Nanobody mutations against a bacterial plasmid stabilization protein

The target is a bacterial plasmid stabilization protein: MGKYKIEFSKPAVKDYMKLPKDYKVLVDLALLKLSEGLPVDIKPLRGEKDIYRLRVGRYRILFLIIEDTLVITKIGPRGDVYK

The starting nanobody, numbered sequentially along its chain: QVQLVESGGGSVQAGGSLRLSCAASGVTSIIRLMGWFRQAPGKQREFVAAISYEGGYTYYADSVKGRFTITRDNAKNTMYLQMDSLKPEDTAVYYCNAFIFTSSGRLTSYWGQGTQVTVSS

Here is the predicted structure of the unmutated complex.
């Protein structure tokens, strides 16, 4: 029923587990909506073909879209995610 | 296997109430969220409400805020949606969802089969 599968890189799992409890919940809901093709705050990453960022408050989630899979590569505060 | 079974749907007049239930079974991984989505004929599925397993946080679509209440019974892995002040616009098939995180780094959605809610004017 979902449009996309979600997988995390190993570094992204660590990022996710370190999230504050209230943000972890907001990230979960945003990822669920994204995987179902529902409206969320995403933008393409400049200069990249299949890389996107999802905004959840002060956090950004970087992901790749590979066929039917969203691969989460990094989660961090806005200032850190550009590095 | 994870199975979600919805119940409590039916027909009711505008202004009435219904209570939906969703029982989850076969869960061996961490449930992050459970939630309700709905789909009316010819429309996209839309989010209705969600409740987190960690901390019991609730979130509602603006269209149902103040009228619907989501709760859960952790001992039974069962989620409820109390729907009050129902409107004809609430007519839809209601699907429960479980969003589950595995140790392999996957988030997986599981869906129930849906329960019809019909609200007559």
């Amino acid at each position: 029923m979902g449009k996309y599968k979600i997988e995390f890189s190993k570094p992204a799992v660590k990022d996710y587990m370190k999230l504050p409890k209230d943000y972890k919940v907001l990230v979960d809901l945003a990822l669920l909506k994204l995987s179902e093709g529902l409206p969320v705050d995403i933008k393409p990453l400049r200069g990249e073909k299949d890389i996107y960022r999802l905004r959840v408050g002060r956090y950004r989630i970087l992901f790749l879209i590979i066929e039917d899979t969203l691969v989460i590569t990094k989660i961090g505060p806005r200032g850190d995610v550009y590095k | 296997q994870v199975q979600l079974v919805e119940s409590g749907g039916g027909s009711v007049q505008a202004g009435g109430s219904l209570r939906l239930s969703c029982a989850a079974s076969g869960v061996t991984s961490i449930i992050r969220l459970m939630g309700w989505f709905r789909q009316a004929p010819g429309k996209q599925r839309e989010f209705v409400a969600a409740i987190s397993y960690e901390g019991g946080y609730t979130y509602y679509a603006d269209s149902v805020k103040g009228r619907f209440t989501i709760t859960r019974d952790n001992a039974k892995n069962t989620m409820y949606l109390q729907m009050d002040s129902l409107k004809p616009e609430d007519t839809a098939v209601y699907y429960c969802n479980a969003f589950i995180f595995t140790s392999s780094g996957r988030l997986t959605s599981y869906w129930g089969q849906g329960t019809q809610v019909t609200v007559s004017s």

Every structure and outcome here reflects a prediction of the interface, not a laboratory measurement.

Problem: True or false: S109Y, in CDR3, weakens the nanobody's predicted binding.

Solution: True, predicted binding weakens. The serine only grazes target L32 and E36, whereas tyrosine lies against target I6, D28, L31 and L32 and hydrogen-bonds to D28. The pose shifts, and binder R32 loses its bonds to target Y16 and D28, suggesting that the ring fits only by disturbing its neighbours. The starting nanobody remains the working design.

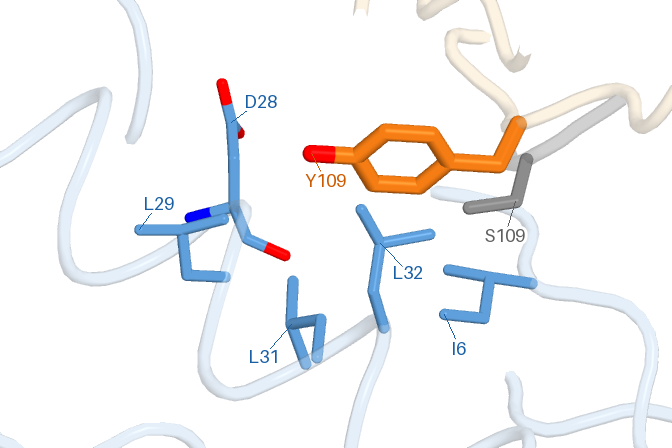
S109Y near target I6, D28 and L32, with the old binder laid onto the new pose (old side chain gray, new orange, target blue). Dashes in these pictures mark polar contacts in a single prediction; the text counts only contacts that most of the models share.

Problem: If F99T, in CDR3, were the only difference from the working design, would predicted binding remain the same?

Solution: Yes, roughly. Phenylalanine touches target I6, D28, L31 and L32, while threonine scarcely reaches L32. Despite its contacts, the ring appears dispensable. The mutation is not kept.

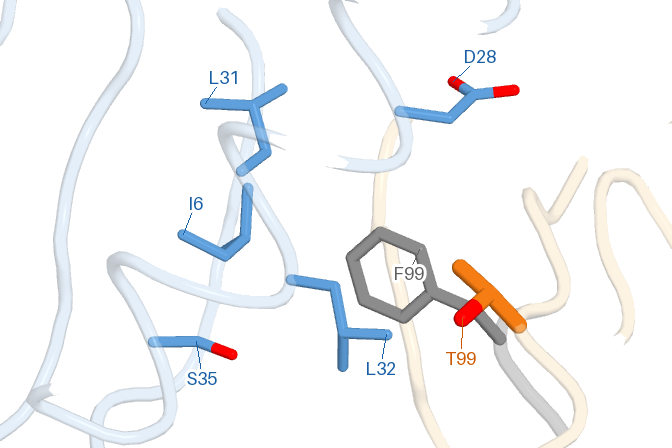
F99T near target I6, D28, L31 and L32.

Problem: Is it true that A50Y in CDR2, with F101G and S109E in CDR3, leaves predicted binding unaffected?

Solution: No, it drops sharply, and the candidate is discarded. No reliable pose emerges, so explanations are tentative. Glycine removes the ring that covers target F8, Y16 and M17, tyrosine may crowd target L29, and glutamate may repel target E36.

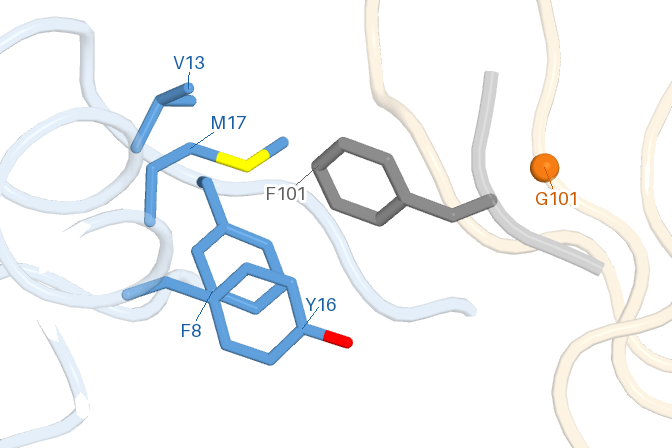
F101G near target F8, Y16 and M17, with the variant laid onto the earlier pose.

Problem: What is the computed verdict on R32Y in CDR1, Y59F in CDR2 and L107T in CDR3?

Solution: Detrimental, so none is kept. Binder position 32 gives up a hydrogen bond to target Y16 and a salt bridge to D28. Binder T107 keeps the backbone pairing with target I6 but loses hydrophobic L31, and binder F59 loses target L29. Any of these losses could contribute.

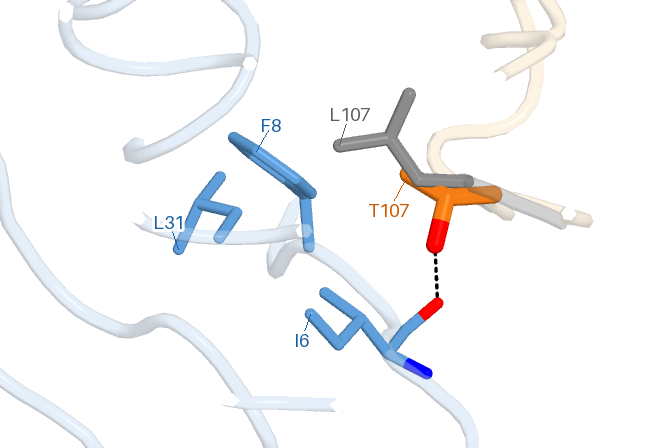
L107T near target I6, F8 and L31.

Problem: In the computational model, do R32M, E54D and F101L tighten or loosen the complex?

Solution: Neither, and the working design stands. Methionine rests on target Y16 without arginine's polar bonds, the shorter aspartate in CDR2 hardly reaches target K21, and leucine retains only target F8. Binder S109 gains a hydrogen bond to target E36, which may compensate.

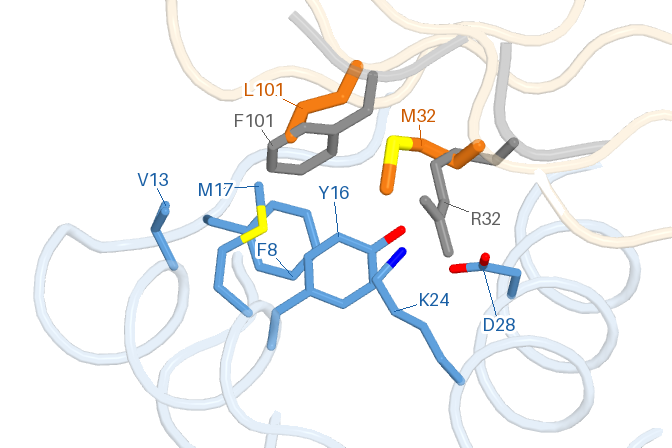
R32M and F101L near target F8, Y16, M17 and D28.

Problem: What is the expected affinity change for S52Q, F99I and L107D together?

Solution: A decrease, so they are dropped. Glutamine in CDR2 adds a hydrogen bond to the target K21 backbone, but isoleucine touches only target D28, and CDR3 loses its backbone pairing with target I6 and F8. Charged aspartate probably suits that hydrophobic patch poorly.

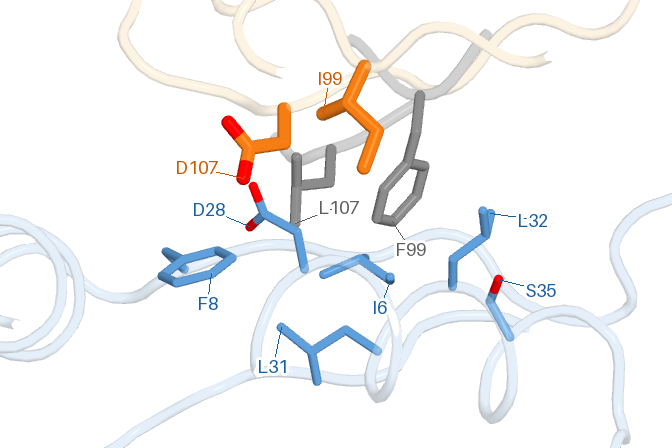
F99I and L107D near target I6, F8, D28 and L31.

Problem: True or false: combining L33F, Y57E and G105D weakens predicted binding.

Solution: False; it barely shifts. In CDR1, phenylalanine adds contact with target L32, while in CDR2, glutamate largely lets go of target V25. In CDR3, aspartate preserves glycine's backbone bond to target F8. Gains and losses may cancel, and nothing is carried forward.

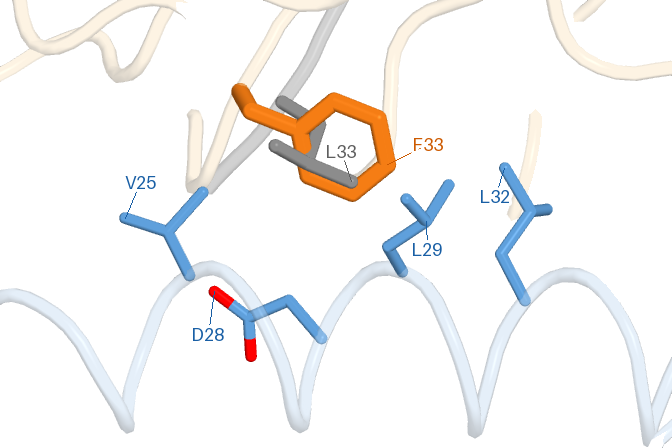
L33F near target D28, L29 and L32.

Problem: If Y57S, Y59S and R106L were the only changes, would predicted binding remain the same?

Solution: Yes, about the same. Binder S57 still touches target V25, but S59 gives up most of the packing along the target helix. In CDR3, leucine replaces a salt bridge to target E7 with simple contact. Neither the tyrosines nor that bridge seems essential, and the working design is unchanged.

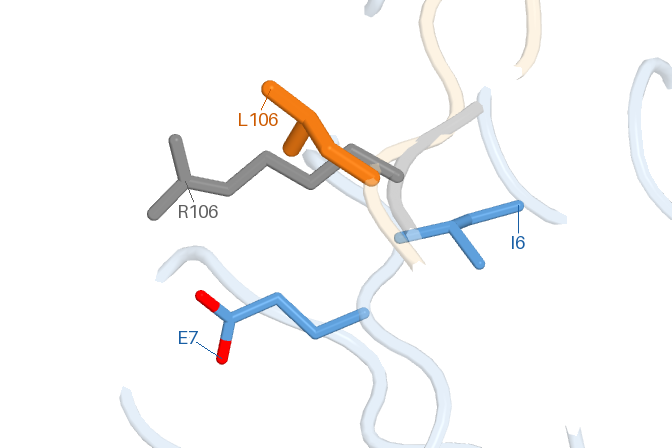
R106L near target I6 and E7.

Problem: Is it true that T58A, T108E and S109N leave predicted binding unaffected?

Solution: No, it rises, and all three enter the working design. Asparagine reaches farther than serine and hydrogen-bonds to target S35 and E36. Binder positions 58 in CDR2 and 108 in CDR3 make no lasting target contact before or after, so S109N is the likeliest contributor, although it is not tested alone.

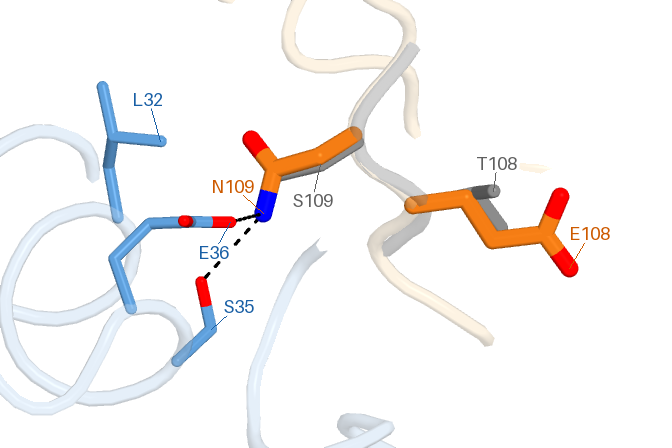
S109N and T108E with target L32, S35 and E36.

Problem: What is the computed verdict on R32K, G105R and L107E?

Solution: Detrimental, and the candidate is set aside. Lysine preserves the bonds to target Y16 and D28, and the new arginine gains a salt bridge to target E7. However, glutamate loses target L31 and sits near the like-charged D28, while binder F101 leaves target F8, Y16 and M17. Repulsion and lost packing plausibly outweigh the gain.

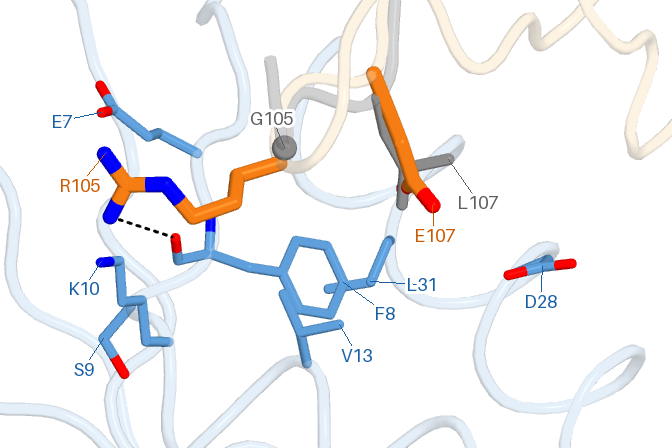
G105R and L107E near target E7, F8, D28 and L31.

Problem: Do Y57I, L107F and N109D tighten or loosen the modelled complex?

Solution: They loosen it and are not kept. Isoleucine maintains contact with target K21 and V25, and phenylalanine adds target Y16. Aspartate, though, forfeits the hydrogen bonds to target S35 and E36 and puts a negative charge beside E36, making it the main suspect.

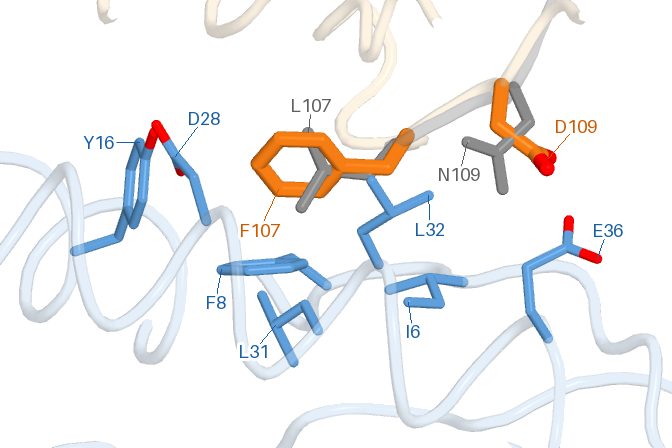
L107F and N109D near target F8, Y16, L32 and E36.

Problem: What affinity change is expected from F99I, F101W and G105N?

Solution: None to speak of. Isoleucine loses target L31, tryptophan covers much the same patch as phenylalanine, and asparagine adds a hydrogen bond to the target F8 backbone. These CDR3 positions appear to allow some variety. The working design stays as it is.

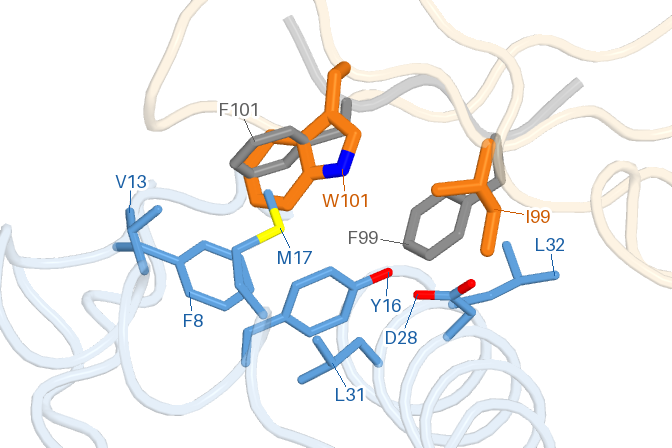
F101W and F99I near target F8, Y16, M17 and L32.

Problem: True or false: L33E, G105I and L107R together weaken predicted binding.

Solution: True, by a wide margin, so none is kept. Glutamate loses target L29 and lies against acidic D28. Binder R107 loses target L31 and forms a salt bridge with D28, while binder R32 loses its own. Placing charges on hydrophobic surface probably costs more than the new bridge returns.

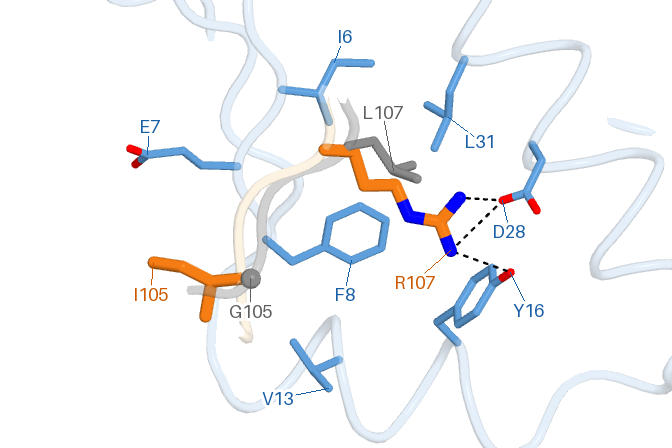
L107R and G105I near target I6, F8, D28 and L31.

Problem: If only R32Y, Y57F and N109D were introduced, would predicted binding remain the same?

Solution: No, it would fall steeply. Binder Y32 lies on target Y16 and M17 with no salt bridge to D28, and binder F57 moves to target D22. Aspartate leaves target S35 and E36 for I6. The interface seems to rearrange, perhaps partly through repulsion from E36. The candidate is dropped.

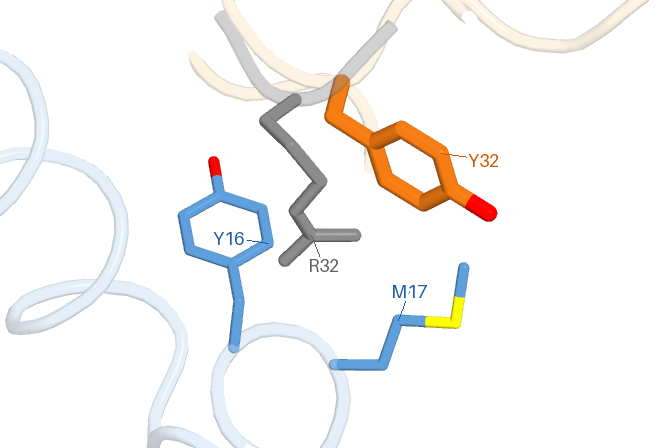
R32Y near target Y16 and M17, with the old binder laid onto the new pose.

Problem: Is it true that F99M, R106S and L107I leave predicted binding unaffected?

Solution: No, it drops, and the working design stands. Methionine loses target L31, serine barely reaches target E7, and binder N109 loses its bond to target E36. Isoleucine keeps leucine's partners, and other candidates tolerate changes at binder positions 99 and 106, so the contacts do not clearly explain this result.

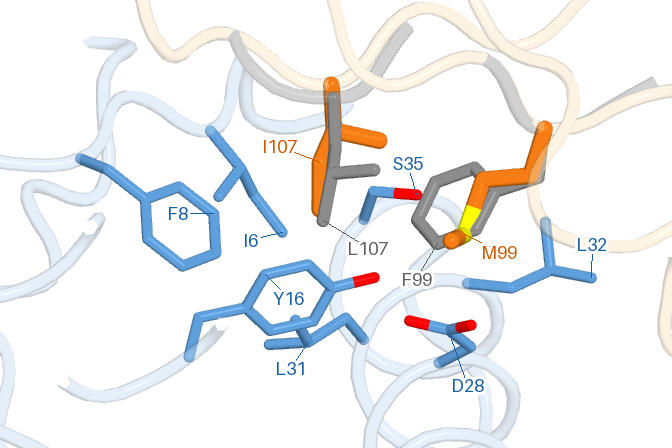
L107I and F99M near target I6, F8, L31 and L32.

Problem: What is the computed verdict on G55L, in CDR2?

Solution: Beneficial, and it joins the working design. Glycine makes no consistent target contact, whereas leucine rests against target K21, probably along the hydrocarbon part of the lysine. Binder L33 also gains target L32. The added packing apparently outweighs a lost hydrogen bond between binder N109 and target E36.

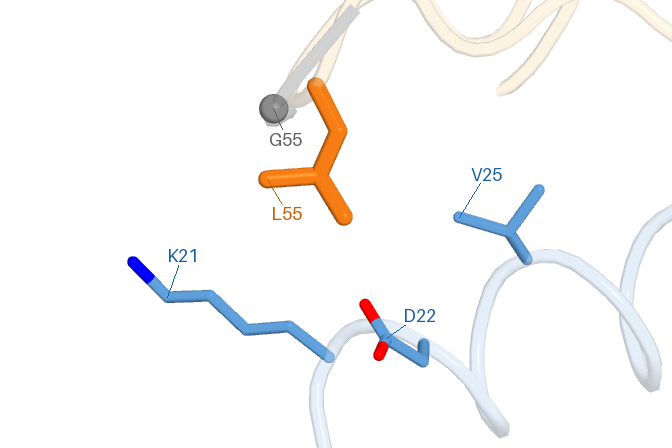
G55L near target K21, D22 and V25.

Problem: In the model, do S29G, L107F and N109S tighten or loosen the complex?

Solution: Neither, so they are not adopted. Phenylalanine adds contact with target Y16, while serine gives up the hydrogen bond to target S35, and the effects may offset each other. Binder position 29, in CDR1, has no stable target contact either way.

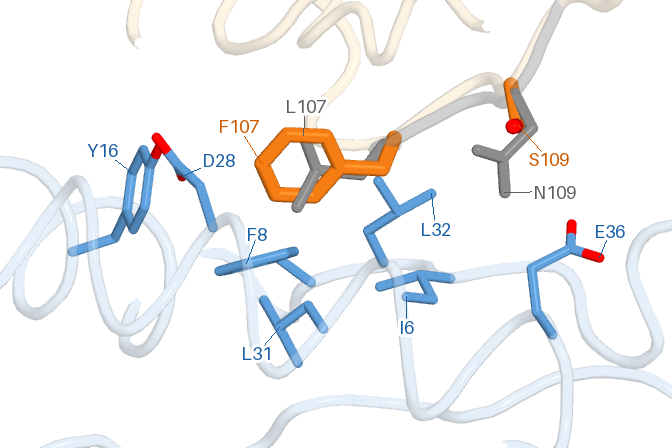
L107F and N109S near target F8, Y16, L32 and E36.

Problem: What is the expected affinity change for Y53W, Y59F and L107F?

Solution: An increase, and all three are carried forward. Binder F107 keeps target I6, F8 and L31 and extends to Y16, plausibly filling the hydrophobic patch more fully. In CDR2, F59 retains tyrosine's contacts, W53 makes no lasting target contact, and Y57 gains a hydrogen bond to target D22. No mutation can be credited alone.

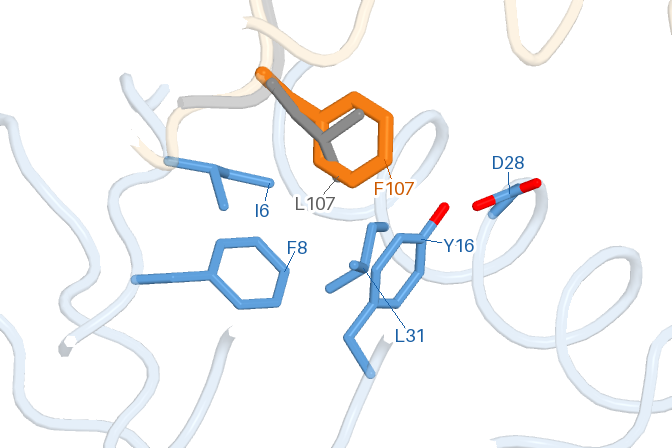
L107F near target I6, F8, Y16 and L31.

Problem: True or false: combining L55K, F99D and F101R weakens predicted binding.

Solution: True, greatly, and the candidate is discarded. The model finds no dependable pose. Charges replace hydrophobic side chains that cover target K21 and V25, L31 and L32, and the patch around F8 and Y16. Lost packing is a likely cause, and lysine may also repel target K21.

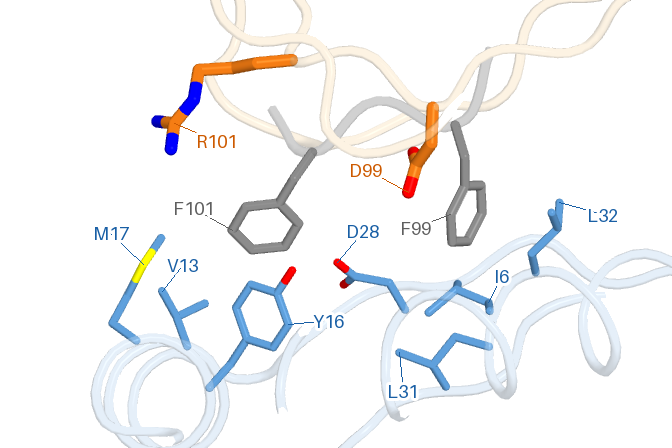
F101R and F99D near target Y16, M17, L31 and L32, with the variant laid onto the earlier pose.

The best design carries Y53W, G55L, T58A, Y59F, L107F, T108E and S109N. Its interface is modelled with confidence, and it is predicted to bind far better than the starting nanobody.

Its sequence: QVQLVESGGGSVQAGGSLRLSCAASGVTSIIRLMGWFRQAPGKQREFVAAISWELGYAFYADSVKGRFTITRDNAKNTMYLQMDSLKPEDTAVYYCNAFIFTSSGRFENYWGQGTQVTVSS

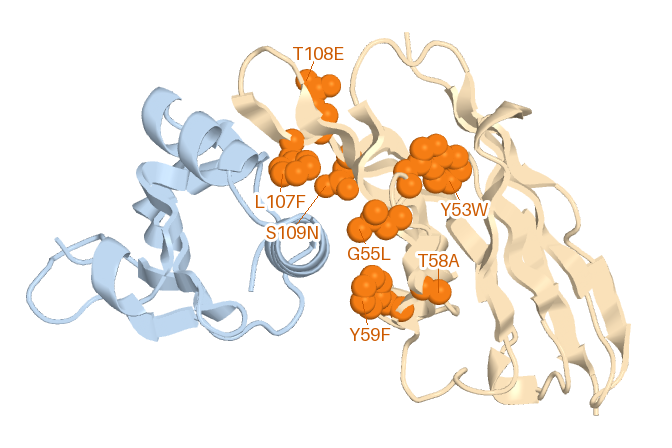
The final complex, with the target pale blue, the binder pale orange and side chains that differ from the start as orange spheres.

The predictions favor a binder whose CDR3 backbone pairs with target F8 and I6 through positions 105 and 107. Binder position 107 does best with leucine or phenylalanine against target I6, F8 and L31. Position 101 suits a sizeable hydrophobic residue facing target F8, Y16 and M17, and position 109 a small, neutral polar one, such as asparagine, beside target S35 and E36.

Along the target helix, the predictions favor leucine at binder position 55 against target K21, and a hydrophobic residue at position 33 over target L29 and L32. Binder R32 bonds to target Y16 and D28, although one candidate tolerates methionine there. Binder positions 57, 59 and 99 accept smaller side chains.

The things to avoid are tyrosine or an acid at binder position 109, tyrosine at 32, a polar or charged residue at 107, and charges at 33, 55, 99 or 101. Apart from S109Y, these cautions are inferred from mutations made in combination.